Fitting a helical minibinder to a bacterial TROVE domain protein

The site on this bacterial TROVE domain-containing protein posed a problem of mixed chemistry. A helical face bearing leucine, isoleucine and aromatic side chains lay beside loops and between charges of both signs, so a binder had to cover greasy surface while accommodating its polar rim. None of these binders was made or assayed, and all structures and binding effects are predictions.

The target sequence: MLNAYGFEGPVWDAAKKQATNALVEVARRRGRIAYSELVAQITALSLEPHDPRLFHLLGEISSEEDAAGRGMLTAIVVHKFGDMQPGPGFFELAKSRGRNTKDMLACWIAEFNKVHDYWANKRAGT

The starting binder, 66 residues long: SEEEYERKVEEFKKMTPEEQERRIQQLFEENRKDPKSKVLQRLIMLFMQAADEQEFNRNGRKYARQ

This is the structural model for those sequences.
């Protein structure tokens, strides 16, 4: 059956895996990635950088990673040529998952560090 | 002060991309010890913005969309 955004489950799962793998590699080098750069890594679905469906895909990834104790992985997806922060959906999700978002910049920096600290201490295949 | 921030950003802009990344990581390490410091938060944002602007200028406007 189709998910809430009209995609077959396997296609959505493939896109989520592609995005997660790309984000983990960025996190291992303590990097950051623009939305446009991330969608270029997702070939299972054709998504534009401002597509609401991308925001939902990222929300699922961050929710699953946070539940596993690895942090909200999508904290490293940022507007590189804007405010260098994630979009508003990240902060809505962070609030719903118990983060204090009154100081949004402090909230984001803390999550950005948590994600980097988790993954940069993991050895990728050398 | 604003003048100190401007001076720090100009010094940062003279660094190589590798030096810039290390400097940004040092700021994040300092932020872990003092998470509420508005000075650190602002320096992090200013330096990341400067680094990404310089990267964009080196590579053209291929990734201007956000």
């Amino acid at each position: 059956m189709l998910n809430a955004y009209g995609f077959e489950g396997p296609v959505w799962d493939a896109a989520k895996k592609q995005a997660t793998n790309a984000l983990v590699e960025v996190a291992r080098r303590r990097g950051r990635i623009a939305y446009s750069e991330l969608v270029a890594q997702i070939t299972a679905l054709s998504l534009e950088p401002h597509d609401p469906r991308l925001f939902h895909l990222l929300g699922e990834i961050s929710s699953e990673e946070d539940a596993a104790g690895r942090g909200m992985l999508t904290a490293i997806v940022v507007h590189k040529f804007g405010d260098m922060q994630p979009g508003p959906g990240f902060f809505e999700l962070a609030k719903s998952r118990g983060r204090n978002t009154k100081d949004m910049l402090a909230c984001w920096i803390a999550e950005f560090n948590k994600v980097h600290d988790y993954w940069a201490n993991k050895r990728a295949g050398t | 002060s604003e003048e100190e921030y401007e001076r720090k950003v100009e010094e940062f802009k003279k660094m190589t991309p590798e030096e810039q990344e290390r400097r940004i990581q040092q700021l994040f390490e300092e932020n872990r010890k003092d998470p509420k410091s508005k000075v650190l938060q602002r320096l992090i944002m200013l330096f990341m913005q400067a680094a990404d602007e310089q990267e964009f200028n080196r590579n053209g406007r291929k990734y201007a969309r956000q």

The binder met the target mainly through its second and third helices. Each variant was built on the best design so far, the incumbent, and compared with it.

With Ala64Arg in place, the binder was predicted to bind about as well as before. The alanine, late in the third helix, had only grazed target Phe81, and the arginine found no lasting partner. The mutation was not kept.

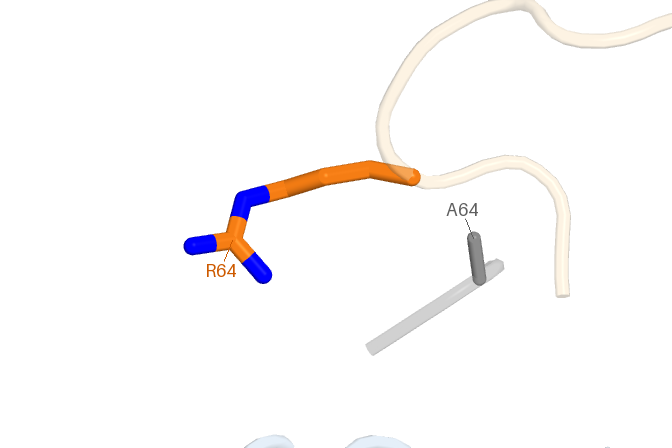
Ala64Arg, with the old binder overlaid on the new pose, the old side chain gray and the new orange; target residues, blue in the close-ups, are too distant to appear here. Throughout, dashed lines are the polar contacts of just the one model drawn; the text counts only contacts that most of the models share.

Here Met48Gln/Gln49Gly sharply lowered predicted binding. In the third helix, Met48 had rested against target Arg32, Met84, Trp108 and Phe112, and Gln49 against Met84. The variant had no reliable pose and was discarded. An amide in a greasy patch and a helix-weakening glycine could each have been responsible.

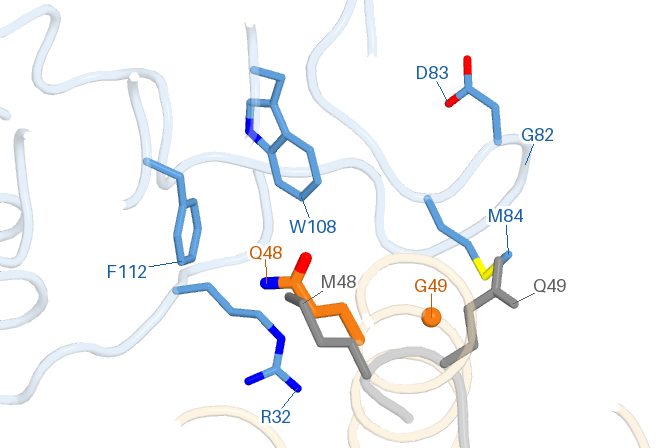
Met48Gln/Gln49Gly with target Arg32, Met84, Trp108 and Phe112.

What happened to predicted binding with Tyr63Phe was that it stayed put. The third-helix tyrosine had brushed target Ser36 and Glu37, whereas phenylalanine made no persistent contact, so the hydroxyl apparently mattered little. Binder Gln41 picked up target Ala106, but the starting design remained the incumbent.

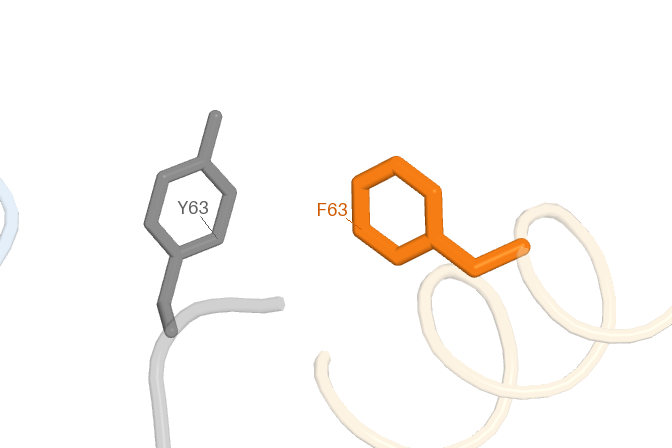
Tyr63Phe, with the old binder overlaid on the new pose and no target residue near enough to draw.

Carrying Arg32Lys/Met45Leu, the binder was expected to bind better, and it became the incumbent. In the second helix, lysine kept the arginine's packing on target Asn113 and salt bridge to Asp117 while escaping the like charge of target Arg30, although binder Glu29 now lay near Asp117. In the third helix, leucine kept the methionine's contacts with target Met84, Leu105 and Trp108 but lost Gln85. Less repulsion or a less flexible hydrophobe could explain the gain; this variant did not separate them.

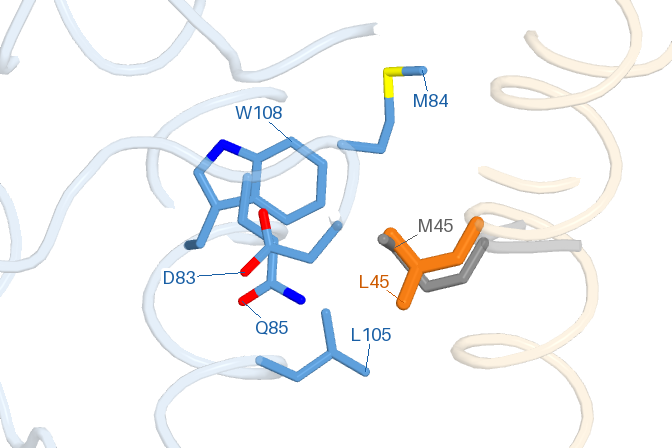
Met45Leu with target Met84, Gln85, Leu105 and Trp108.

Gln41Phe cut modelled binding severely. The glutamine, in the third helix, had lain against target Leu105 and Ile109, seemingly good company for an aromatic ring, yet no trustworthy pose emerged. The ring may have been too bulky, or ill suited to nearby target Asp103. Gln41 stayed.

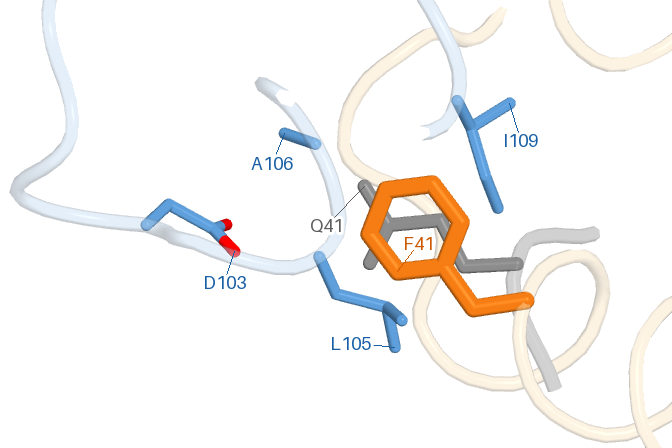
Gln41Phe with target Asp103, Leu105, Ala106 and Ile109.

With Lys36His, predicted binding went up. The lysine, in the loop between the second and third helices, had made no stable contact. Histidine packed against target Asp103 and hydrogen-bonded to it, and binder Gln41 gained a hydrogen bond to the same aspartate. A compact donor probably met that carboxylate more readily than a long, mobile lysine. This became the incumbent.

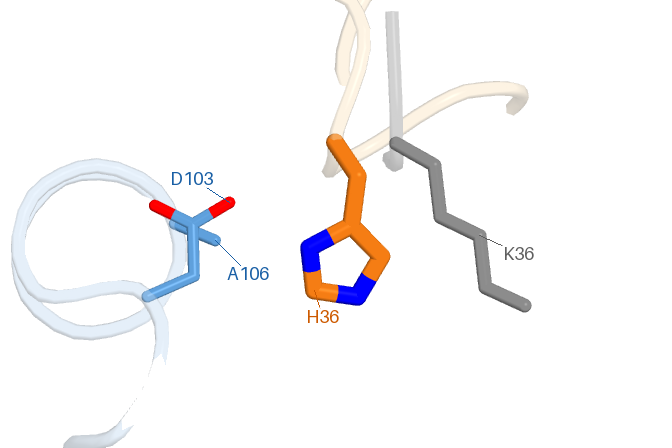
Lys36His with target Asp103 and Ala106.

With Ala64Ile in place, the binder was expected to bind much the same. Neither side chain held on to the target, which suggested, as arginine had, that this position lay outside the working interface. Alanine was retained.

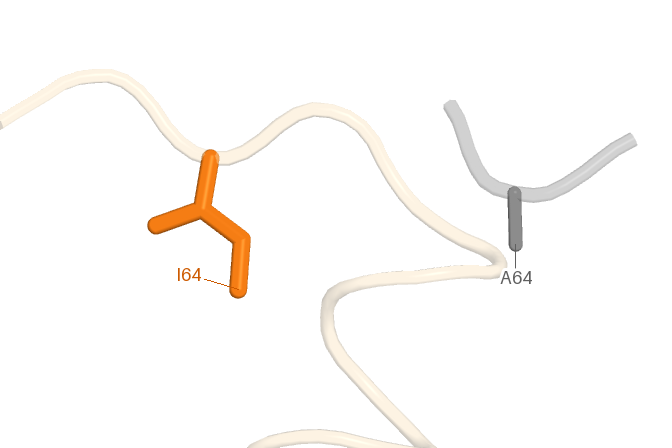
Ala64Ile, with the old binder overlaid on the new pose and no target residue within drawing range.

Here Asn31Lys greatly reduced predicted binding and was dropped. The second-helix asparagine had only lightly touched target Ile109 and Asn113, and the variant gave no dependable pose. Such slight contacts did not explain the loss, though a longer, charged side chain may have been hard to accommodate beside the isoleucine.

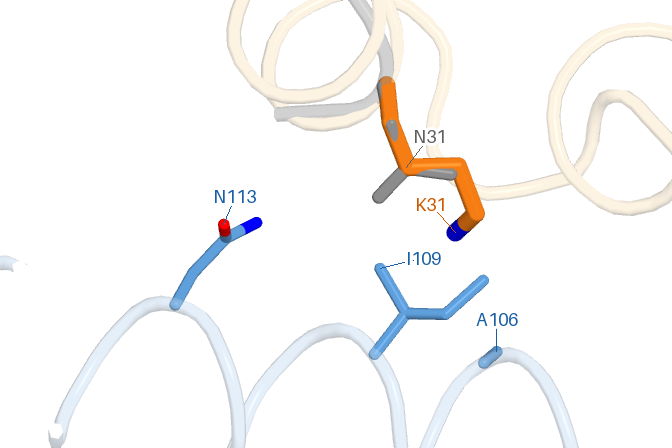
Asn31Lys, overlaid on the earlier design's pose, with target Ala106, Ile109 and Asn113.

Under Gln25Tyr/Gln41Arg, computed binding fell steeply. Tyrosine, in the second helix, packed against target Arg30, which glutamine had just skimmed. Arg41 stayed on target Leu105 and Ile109 and replaced the hydrogen bond to Asp103 with a salt bridge, but binder Lys38 lost its own bridge to that aspartate. The two cations may have competed, although the tyrosine could not be cleared of blame. Neither mutation was kept.

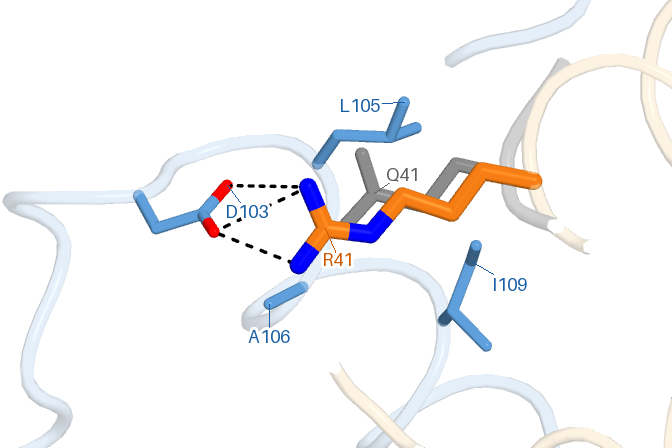
Gln41Arg with target Asp103, Leu105, Ala106 and Ile109.

With Ile44Trp, the binder was predicted to bind far worse. The third-helix isoleucine had packed on target Ile109, and tryptophan reached Trp108 and Phe112 as well, while binder Met48 gained a backbone hydrogen bond to target Arg32. However, binder Phe28 lost target Ile109, Lys32 lost Asn113, and Leu45 lost Met84. The indole seemed to have wedged its neighbours away, and isoleucine stayed.

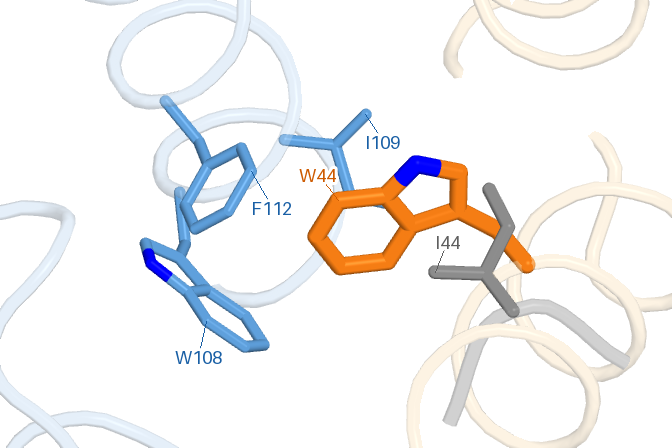
Ile44Trp with target Trp108, Ile109 and Phe112.

Here Phe28His/Lys38Ala lowered expected binding by a wide margin and was rejected. Phe28, in the second helix, had covered target Ile109, Phe112 and Asn113; histidine hydrogen-bonded to Asn113 but gave up Ile109. Alanine removed the third-helix salt bridge from Lys38 to target Asp103. Binder Lys32 also slipped off target Asn113, and Asp52 off Lys80 and Met84. Lost nonpolar cover or lost charge pairing could each have mattered.

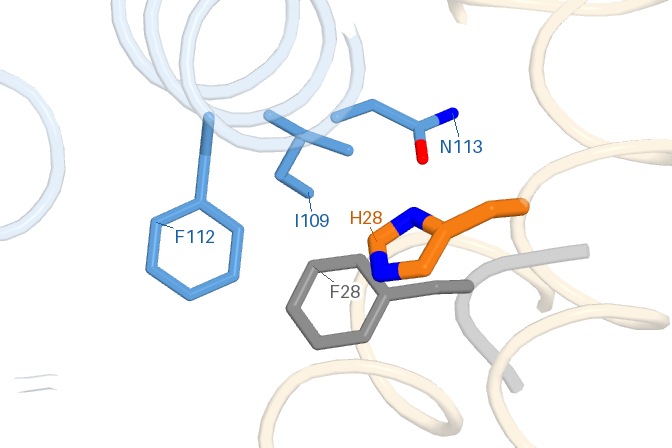
Phe28His with target Ile109, Phe112 and Asn113.

What Met48Leu did to predicted binding was to raise it, giving a new incumbent. Leucine kept target Arg32 and Met84 but no longer reached Trp108. Elsewhere, binder Glu21 formed a salt bridge with target Arg32, Phe28 made a backbone hydrogen bond to Asn113, and Leu45 regained Gln85. Meanwhile binder Gln41 lost target Ile109, and Leu45 and Gln49 lost their packing on Met84. The shorter, still nonpolar side chain perhaps let the helices settle more favourably.

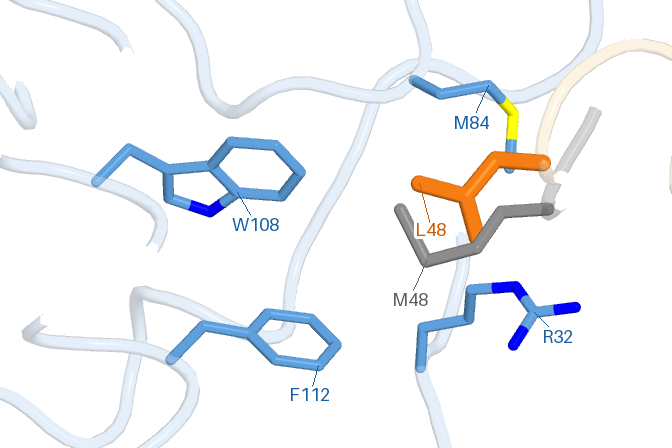
Met48Leu with target Arg32, Met84, Trp108 and Phe112.

With Glu21Lys/Phe28Met in place, the binder was expected to bind much more weakly, and the incumbent stood. No credible pose was found. Both mutations lay in the second helix: one reversed the charge that had paired with target Arg32, and the other removed the ring from Ile109, Phe112 and Asn113. Either might have sufficed.

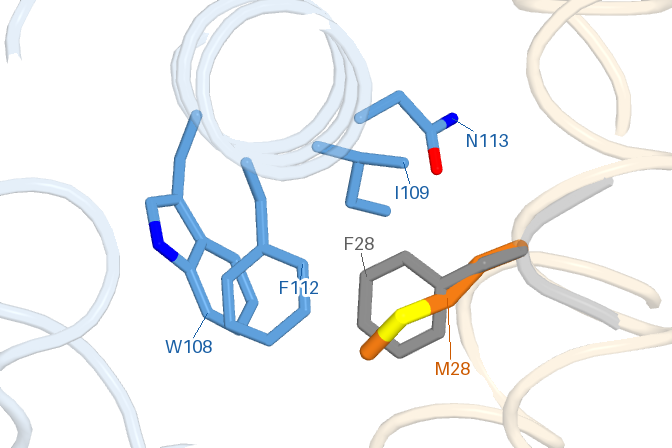
Phe28Met, overlaid on the earlier design's pose, with target Trp108, Ile109, Phe112 and Asn113.

Phe56His kept modelled binding steady. Both rings packed from the third helix against target Phe81, suggesting that this contact tolerated some polarity, although binder Gln49 lost a hydrogen bond to the backbone of target Gly82. Phenylalanine was retained.

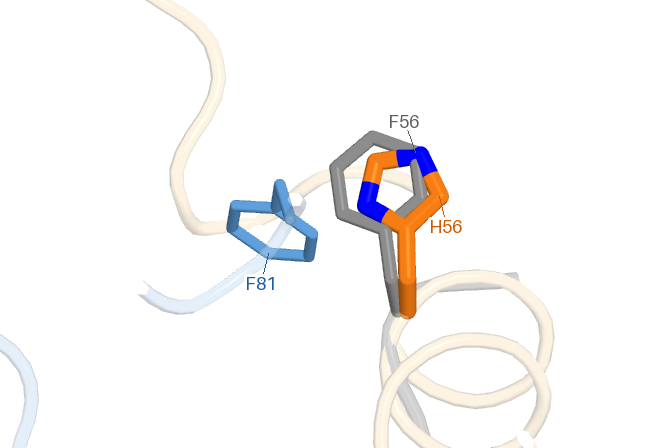
Phe56His with target Phe81.

With the reversion Lys32Arg, predicted binding dropped a long way. Arginine kept the contacts with target Asn113 and Asp117 but again approached the like charge of target Arg30, and binder Phe28 lost its backbone hydrogen bond to Asn113. Binder Gln41 recovered target Ile109 and Glu29 moved clear of Asp117, evidently without compensating. This isolated a preference for lysine in this background, plausibly through reduced repulsion, and Lys32 stayed.

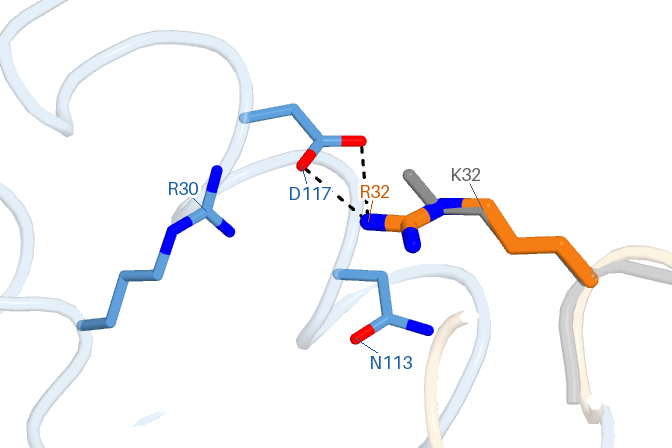
Lys32Arg with target Arg30, Asn113 and Asp117.

Carrying Gln25Lys/Phe28Tyr, the binder was predicted to bind far less well. Gln25 had packed on target Arg30, and Phe28 on Ile109, Phe112 and Asn113, but the variant adopted no convincing pose. A cation beside the arginine or a hydroxyl pressed into nonpolar surface could have been the cause. The pair was discarded.

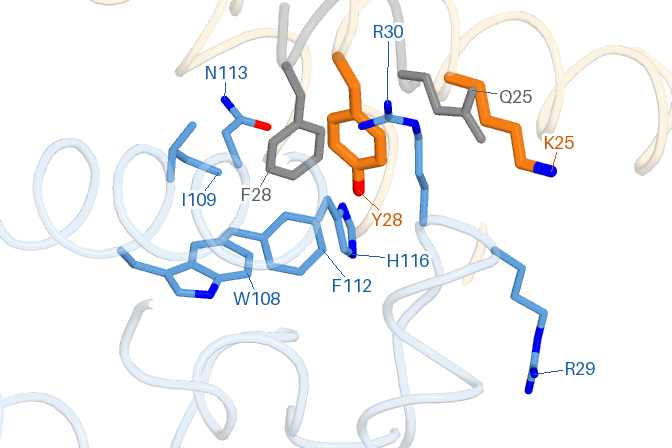
Gln25Lys/Phe28Tyr with target Arg30, Ile109, Phe112 and Asn113 among the residues drawn.

The best design overall was therefore the Met48Leu variant, carrying Arg32Lys/Lys36His/Met45Leu/Met48Leu. It was predicted to bind far better than the starting binder, with a confidently modelled interface.

Its sequence: SEEEYERKVEEFKKMTPEEQERRIQQLFEENKKDPHSKVLQRLILLFLQAADEQEFNRNGRKYARQ

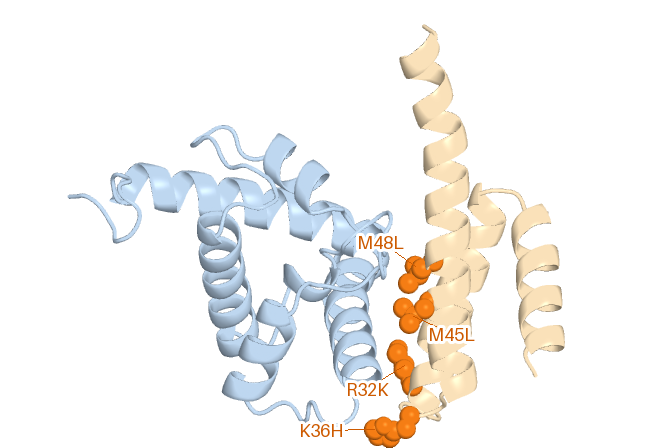
The final complex, with the target pale blue, the binder pale orange and the side chains that differ from the start as orange spheres.

The predictions favoured a nonpolar centre of measured size: binder Phe28 over target Ile109 and Phe112, Ile44 on Ile109, Leu45 on Leu105 and Trp108, and Leu48 against Met84 and Arg32. Phe28 was only ever replaced alongside another mutation, so its case was suggestive. Around that centre they favoured well-placed polar partners: binder His36, Lys38 and Gln41 at target Asp103, Lys32 at Asp117, and Glu21 at target Arg32. Binder Gln49 and Asp52 hydrogen-bonded to the backbone of the target loop bearing Phe81, and either ring tried at binder position 56 served against that phenylalanine.

The predictions argued against large aromatics at binder positions 41 and 44, lysine at 31, arginine at 32 and, less certainly, other added cations facing the target's arginines. Substitutions at binder positions 63 and 64 offered no computed gain.